Designing a minibinder against a Burkholderiales HIT domain protein

An arginine, long and positively charged, sits on a short helix of the target, a HIT domain-containing protein from Burkholderiales. Small hydrophobic residues and a tryptophan share its helix, and loops carrying prolines and aspartates complete the site.

Target sequence: MHTETPASCPLCQPQDETLIWHDEQFRVIAVDDPAYPGFTRVIWNAHAAEMTDLPPAARAHLMQAVWTVEQALRDTLQPHKINLASLGNMVPHLHWHLIPRWQDDLHFPDPVWAAPKHDPARHVIWHDSRLKAIRARLPECHAHIRSALALR

Starting 71-residue minibinder: QQSKNDRLYDAQIEYLREFLDDRARRNPGLSDDDPLTDAEKEEIRARFKQIAREAGVPFKESTLNRFLYPA

Modelled complex:
């Protein structure tokens, strides 16, 4: 496990992130995954491993940001479901995954870390029209996220 | 820059479609579930990088990894 200190942590030392939002406490990034358009992460800026390492007010603040992003994803992309996951086994630095799900996505109804139902390369080719349509909505989706977070 | 990134993605998808179609023709015993070999993944990665260079768009390794090694 080589990501347990700030110097070796990829979330403390980020490279090539696609920022949607950044403030003093957290940031929101887009995850570039062709099979999962709209995949988003809310990342706590400081290096903390667990939610309960944070003071109660900070926990509430982070979760409010997560739910704000979830609502914006729902409003703009209209997925069948949103999956929320913290995890962190590989990178023990607080971040929440928000993953829009459709019934015909690569893993549905399984989690995205399960074995894929089909070859991922073939899947993105088979569903290119739908995936492209969702990707076309992302600039509006990200603007909605920024507006919603700014109003808090 | 948005239309450059869209054209890059479309060109990479077109190449991938052609690659998989050709692979299936040359190897009729393969099924849709047979994984790409490491050599095939490297060939695709090299071509994706070349397509990005031709489009004038920096190639991001994470995009290739998501196509070939999903989380």
């Amino acid at each position: 496990m080589h990501t347990e200190t700030p110097a070796s942590c990829p979330l403390c030392q980020p490279q090539d992130e696609t920022l949607i939002w950044h403030d003093e406490q957290f940031r929101v990034i887009a995850v570039d995954d062709p099979a999962y358009p709209g995949f988003t992460r809310v990342i706590w800026n400081a290096h903390a491993a667990e939610m309960t390492d944070l003071p109660p007010a900070a926990r509430a603040h982070l979760m409010q940001a997560v739910w704000t992003v979830e609502q914006a994803l729902r409003d703009t992309l209209q997925p069948h479901k949103i999956n929320l996951a913290s995890l962190g086994n590989m990178v023990p630095h607080l971040h929440w995954h928000l993953i829009p799900r459709w019934q015909d996505d690569l893993h549905f109804p399984d989690p995205v870390w399960a074995a894929p139902k089909h070859d991922p390369a073939r899947h993105v080719i088979w569903h290119d029209s739908r995936l492209k349509a969702i990707r076309a909505r992302l600039p509006e989706c990200h603007a909605h996220i920024r507006s919603a977070l700014a109003l808090r | 820059q948005q239309s450059k990134n869209d054209r890059l993605y479309d060109a990479q998808i077109e190449y991938l479609r052609e690659f998989l179609d050709d692979r299936a023709r040359r190897n009729p015993g393969l099924s849709d579930d047979d994984p790409l070999t490491d050599a095939e993944k490297e060939e695709i990665r090299a071509r994706f990088k070349q397509i990005a260079r031709e489009a004038g768009v920096p190639f991001k390794e994470s995009t290739l990894n998501r196509f070939l090694y999903p989380a």

Every structure here is predicted, and every binding outcome is computed from those models rather than measured.

The binder meets this arginine, Arg122, and its surroundings with its first helix, a loop and its third helix. Each design mutates the running best, initially the starting binder, and its mutations carry forward only if it takes over that role.

1. R17V and R23E alter the first helix, where binder Arg17 packs on target Ile125 and binder Arg23 lies near the like-charged target Arg122. Introduce them and what you get is a large decline in predicted binding. The model cannot place the binder reliably. Valine may be too short to reach Ile125, and glutamate, despite its complementary charge, does not rescue the pair.

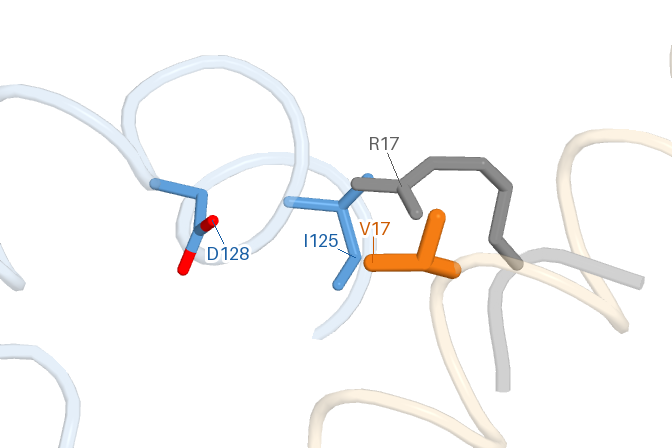
R17V beside target Ile125 and Asp128, with the old side chain gray, the new one orange and target residues blue. These views use one predicted model apiece and draw its polar contacts as dashes; the text counts only contacts that most of the models share.

2. L16H and F67V replace binder Leu16, which rests on target Ala121 and Ile125, and Phe67, which rests on target Pro34 and Val124. The predicted affinity trails that of the running best by far. No dependable pose emerges. A polar histidine and a smaller valine probably cover these hydrophobic surfaces poorly.

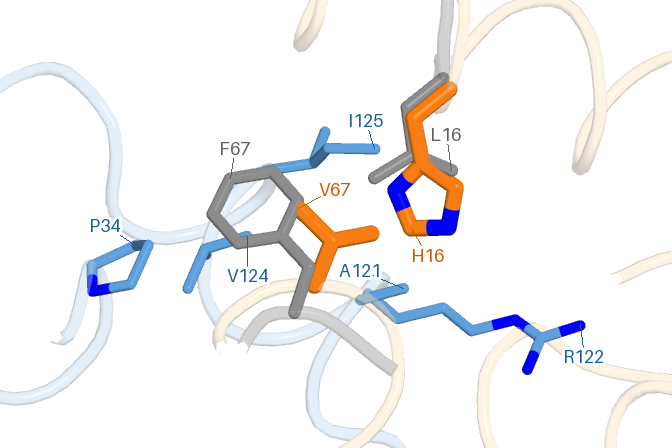
F67V and L16H laid onto the earlier pose, with target Pro34, Ala121, Arg122, Val124 and Ile125.

3. L20F and R66K change binder Leu20, which grazes target Arg122 and Ile125, and Arg66, which grazes target Val31, Asp32 and Asp33. Following these mutations, the binder is predicted to bind more tightly, and it becomes the running best. Phe20 packs on target Ala121, Arg122 and Ile125, and Lys66 on target Asp33 and Pro34. Binder Asp32 gains target Trp126, and binder Leu36 packs and makes a backbone hydrogen bond with target Asp119, though Phe67 leaves target Val124. Fuller packing probably helps, but the credit cannot be divided.

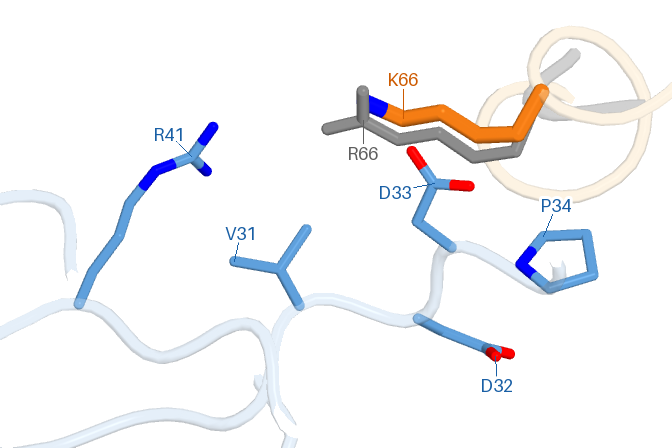
R66K with target Val31, Asp32, Asp33, Pro34 and Arg41.

4. Y9F, F20R, D32E and D33A come together. Binder Tyr9 packs on target Arg135, and Phe20 on the Ala121–Ile125 patch. Binder Asp32 salt-bridges target Arg122 and touches Trp126, while binder Asp33 hydrogen-bonds to target His118. Introduce all four and predicted binding falls steeply, with no trustworthy pose. Plausibly, Arg20 repels target Arg122, and Ala33 cannot supply the side-chain hydrogen bond.

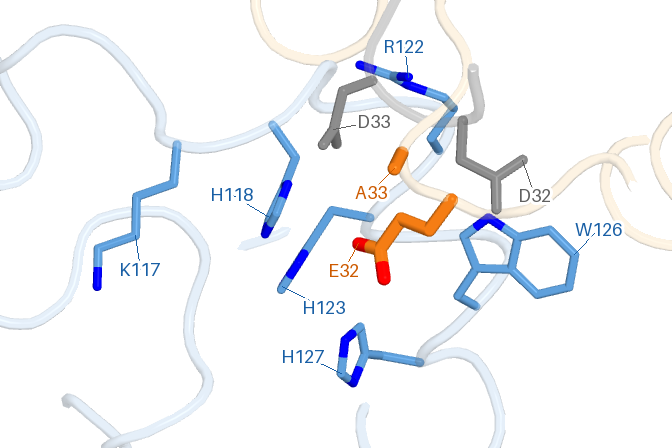
D32E and D33A near target His118, Arg122, His123 and Trp126.

5. L64A shortens binder Leu64, which has no steady target contact, and P70S replaces a loop proline that packs on target Pro116. The computed affinity exceeds that of the running best, so both carry forward. Ala64 still has no steady partner and Ser70 still packs on Pro116, so the contacts leave the gain unexplained.

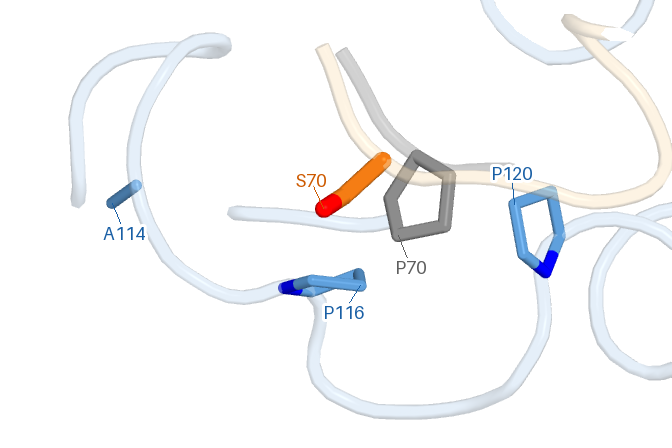
P70S with target Ala114, Pro116 and Pro120.

6. F20L, D32E, K66R and A71Q alter binder Phe20 on the hydrophobic patch, Asp32 at target Arg122, Lys66 on target Asp33 and Pro34, and Ala71, which skims target Val112 and Trp113. Following these mutations, the binder is expected to bind far less tightly. Leu20 loses target Ala121, and Glu32 loses the salt bridge. Arg66 bridges to target Asp33 but leaves Pro34 and approaches the like-charged Arg41, while Gln71 only brushes Trp113. Undoing design 3 probably accounts for some of the cost.

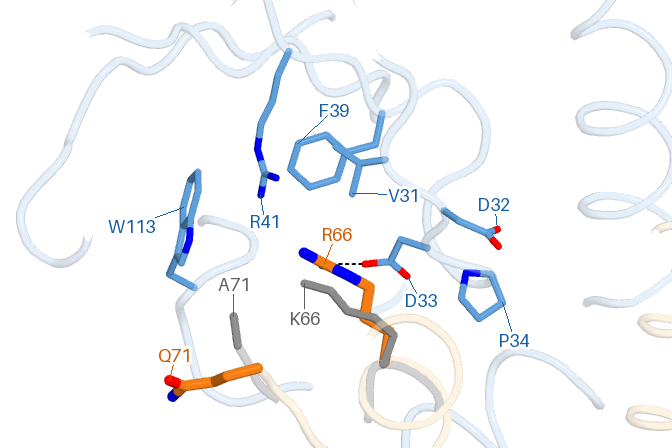
K66R and A71Q with target Asp33, Pro34, Arg41 and Trp113.

7. I13V trims binder Ile13, which packs on target Ile125 and Asp128. F67Y adds a hydroxyl to Phe67, which packs on target Pro34 and shares a backbone hydrogen bond with Ala121. Introduce them and what you get is no real shift in predicted binding, so the running best stays. Val13 gives up Ile125, while Tyr67 keeps the old contacts and adds packing on target Ala121 and Val124. Retaining the ring may be what makes this tolerable.

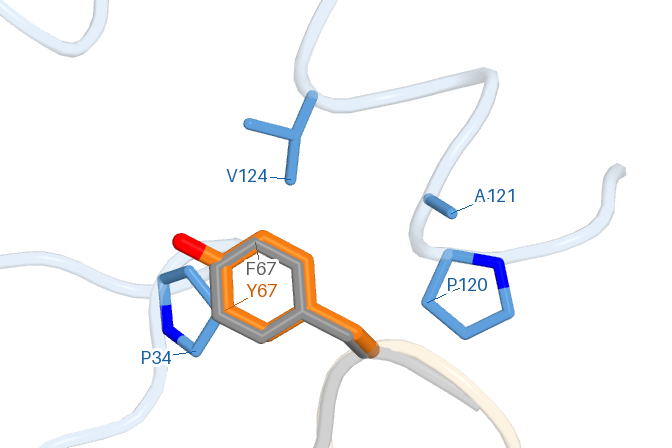
F67Y with target Pro34, Pro120, Ala121 and Val124.

8. L16F, F20W, L36M and F67Q change binder Leu16 and Phe20 on the Ala121–Ile125 patch, Leu36 against target Asp119, and Phe67 on target Pro34. The modelled affinity falls far below that of the running best, and the binder's placement is uncertain. Larger rings may crowd the patch, and glutamine is a polar substitute for a hydrophobic contact.

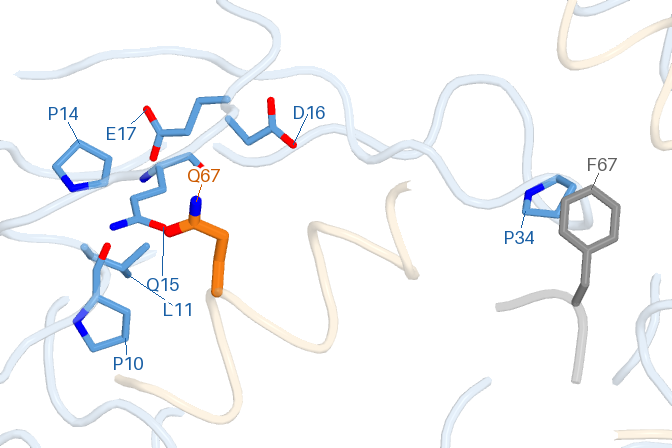
F67Q laid onto the earlier pose, with target residues including Pro14, Gln15, Asp16 and Pro34.

9. R23Y and K60L remove positive charges from binder Arg23, near target Arg122, and Lys60, which brushes target Asp16. Following these mutations, the binder is predicted to bind less tightly. Both new side chains only skim those partners. Salt bridges from binder Asp10 to target Lys132 and from binder Asp32 to target Arg122 disappear, as does packing on Trp126. Relieving an apparent repulsion may be worth little if the surrounding contacts loosen.

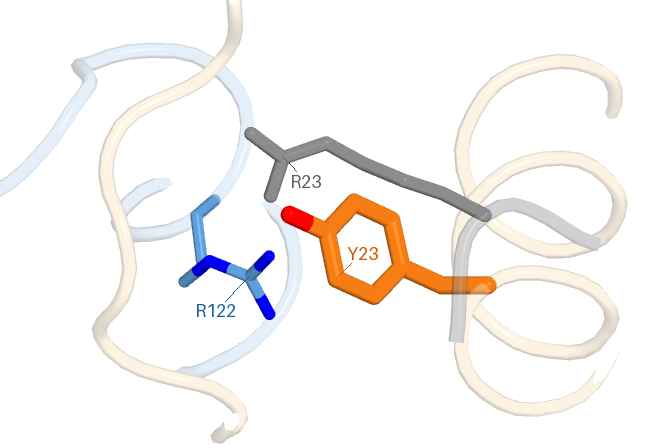
R23Y beside target Arg122.

10. F20P and L68F replace binder Phe20, on target Ala121, Arg122 and Ile125, and Leu68, which grazes target Pro120. Introduce them and what you get is a sharp decline in predicted binding, without a credible pose. Proline is the likelier cause, since it removes the aromatic ring and lacks the backbone NH that a helix needs.

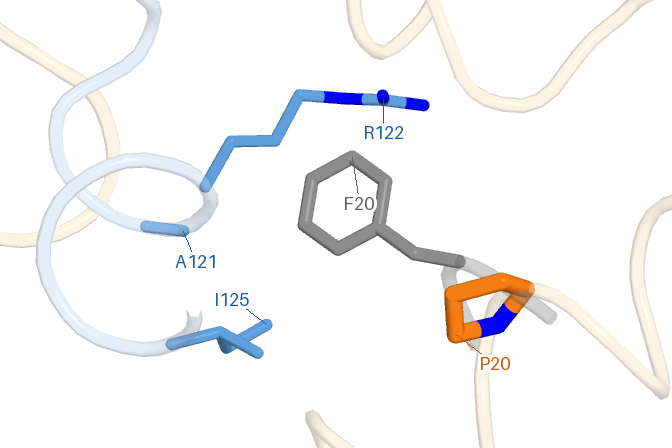
F20P with target Ala121, Arg122 and Ile125.

11. R23E reverses the binder's charge near target Arg122, and L68Q puts a polar residue where leucine skims target Pro120. The expected affinity trails that of the running best by a wide margin, and no reliable pose forms. Both designs containing R23E fare badly despite its attractive charge, although neither isolates it.

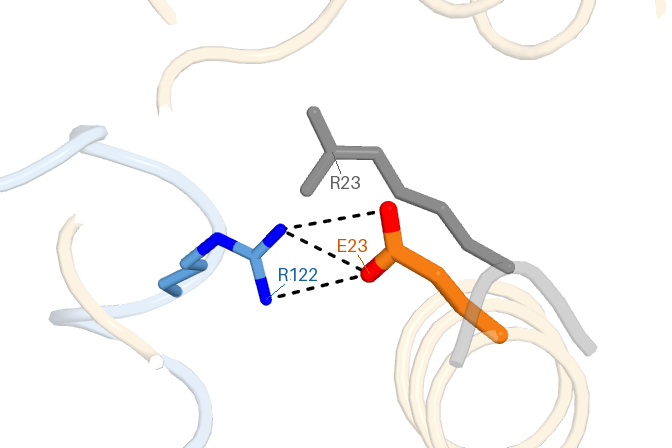
R23E beside target Arg122.

12. Y9P and Y69F change binder Tyr9, packed on target Arg135, and Tyr69, in light contact with target Pro120. Following these mutations, the binder is predicted to bind much less tightly, with no convincing placement. Proline probably distorts the first helix while removing the ring that lies against Arg135.

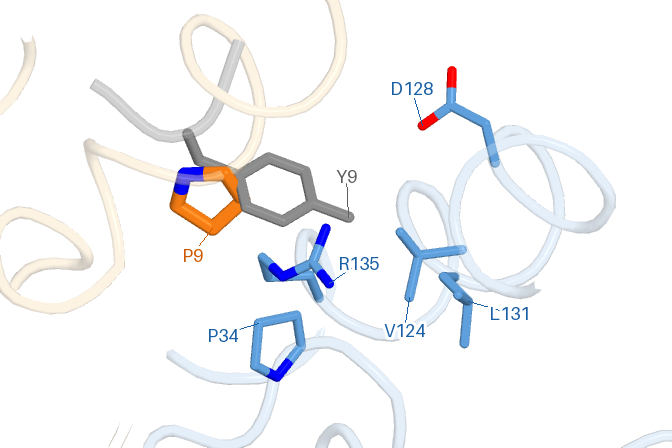
Y9P with target Pro34, Val124, Asp128, Leu131 and Arg135.

13. Q2N and K60R are conservative swaps at binder Gln2 and Lys60, which skim target Pro139 and Asp16 respectively. Introduce them and predicted binding hardly moves, so neither is kept. Asn2 has no steady contact, and Arg60 brushes target Asp16 and Thr18. Similar chemistry at marginal contacts seems to matter little.

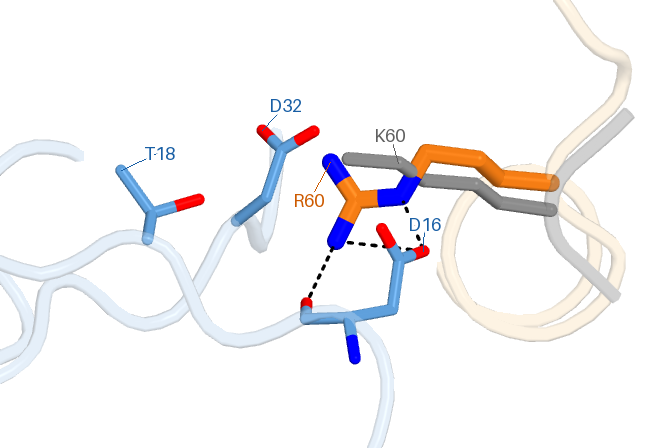
K60R with target Asp16, Thr18 and Asp32.

14. K66L and F67E replace binder Lys66, on target Asp33 and Pro34, and Phe67, on target Pro34 and Ala121. The computed affinity falls far short of the running best's. The pose shifts, neither new residue holds a steady contact, and packing on target Trp126 and Pro116 is lost. Removing a positive charge and adding a negative one probably suits this aspartate-rich loop badly.

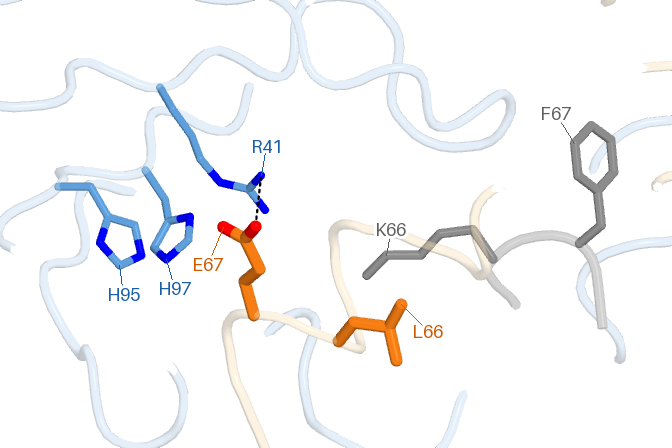
F67E and K66L, with the old binder laid onto the new pose, alongside target Arg41, His95 and His97.

15. I13V and D32P alter binder Ile13, on target Ile125 and Asp128, and binder Asp32, which touches target Trp126 and holds Arg122 by a salt bridge and a backbone hydrogen bond. Following these mutations, the binder is predicted to bind about as tightly as the running best, which stays. Val13 makes only light contacts, and Pro32 keeps just the backbone bond. The salt bridge therefore looks dispensable, though a new one from binder Asp6 to target Arg135 may compensate.

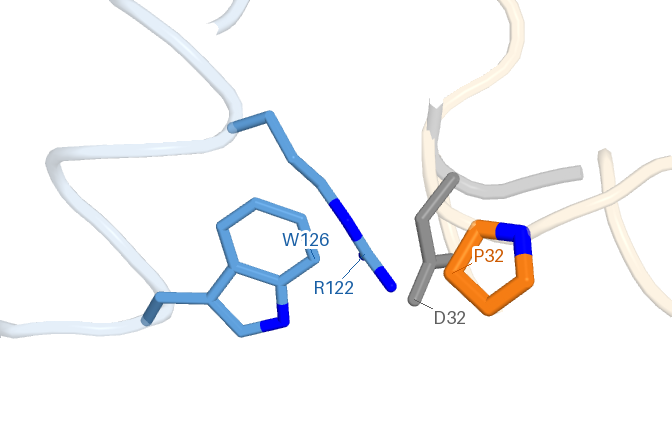
D32P with target Arg122 and Trp126.

16. K60Y and S70A change binder Lys60, grazing target Asp16, and Ser70, packed on target Pro116. Introduce them and what you get is a decline in predicted binding. Tyr60 packs on Asp16 and Ala70 stays on Pro116, so lost contacts are not the explanation. Losing a positive charge near an aspartate may be.

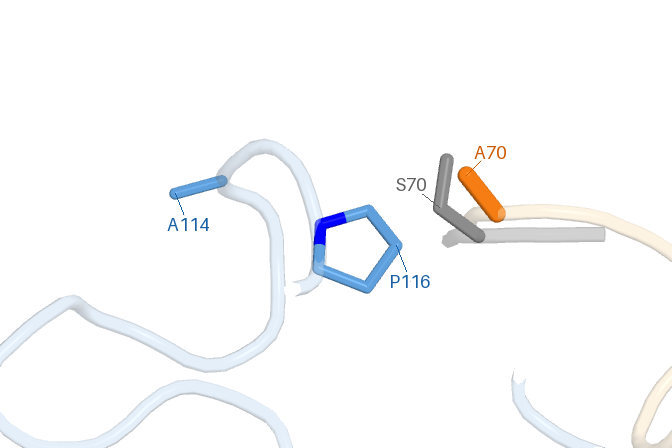
S70A with target Ala114 and Pro116.

17. F20H and F67L replace the binder's phenylalanines on the Ala121–Ile125 patch and on target Pro34. The predicted affinity lies far below that of the running best, and the pose becomes unreliable. Histidine is more polar and leucine lacks a flat face, so either may pack less well.

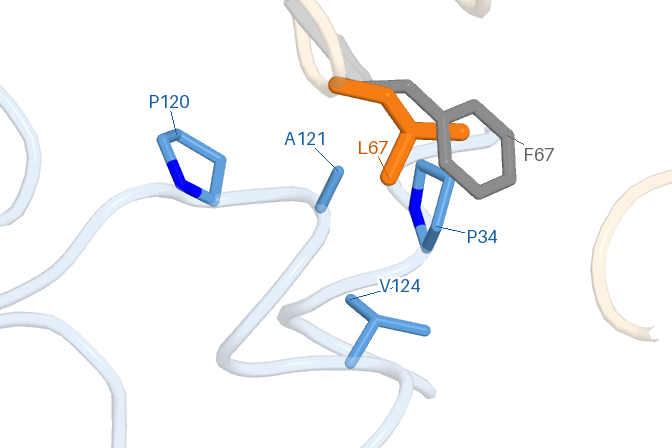
F67L with target Pro34, Pro120, Ala121 and Val124.

18. L16M and K60E alter binder Leu16, on target Ala121 and Ile125, and Lys60, at the edge of target Asp16. Following these mutations, the binder is expected to bind far less tightly, and the model settles on no firm pose. Glu60 may repel Asp16, consistent with designs 9 and 16, though flexible methionine could also fit less snugly.

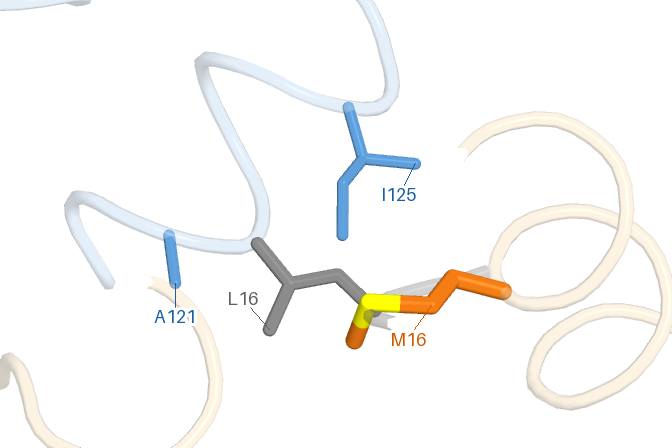
L16M with target Ala121 and Ile125.

19. Q2M, N5Q, I13V and T63V come together. Binder Gln2 skims target Pro139, Asn5 has no steady partner, Ile13 packs on target Ile125 and Asp128, and Thr63 hydrogen-bonds to target Asp32. Introduce them and what you get is an improvement in predicted binding, and a new running best. Met2 has no steady contact, Gln5 brushes target Arg135, Val13 touches lightly, and Val63 packs on target Asp32. Binder Asp6 bridges to Arg135, but it also does so in poorer designs, so the source of the gain is unclear.

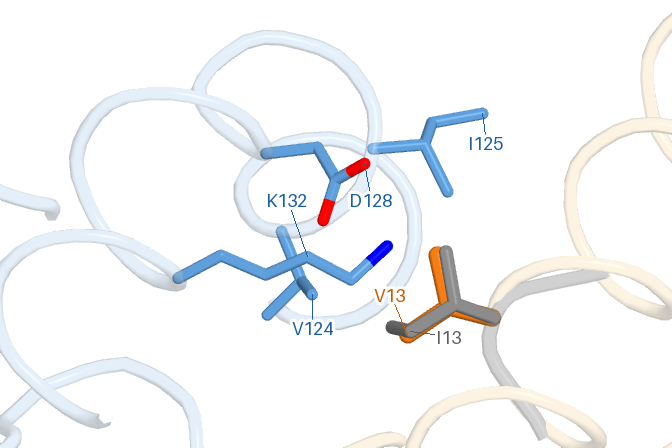
I13V with target Val124, Ile125, Asp128 and Lys132.

Design 19 is the best overall, with a confidently modelled interface and predicted binding far better than at the start. It carries Q2M, N5Q, I13V, L20F, T63V, L64A, R66K and P70S.

Final sequence: QMSKQDRLYDAQVEYLREFFDDRARRNPGLSDDDPLTDAEKEEIRARFKQIAREAGVPFKESVANKFLYSA

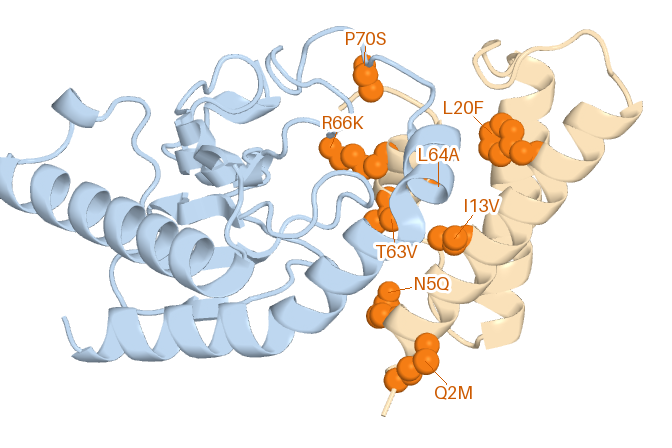
The final complex, with the target pale blue, the binder pale orange and side chains that differ from the start as orange spheres.

The predictions favor hydrophobic cover for target Ala121 and Ile125, supplied by binder Leu16 and Phe20, and an aromatic ring at binder position 67 against target Pro34. They favor lysine at binder 66 beside target Asp33, and a positive side chain at binder 60, whose lysine ends up salt-bridged to target Asp16. Around this core, binder Asp6, Asp10 and Arg17 pair with target Arg135, Lys132 and Asp128, and binder Tyr9 lies on Arg135. The binder's loop hydrogen-bonds to target His118, Asp119 and Arg122, and at binder position 32 the backbone bond persists where the salt bridge is spared.

Because mutations always arrive in groups, the warnings are inferences. The predictions disfavor proline in the first helix, polar or oversized replacements at binder 16 and 20, losing the ring at 67, and acids facing the target's aspartates. They also favor leaving binder Arg23 in place, despite the like charge of target Arg122 beside it.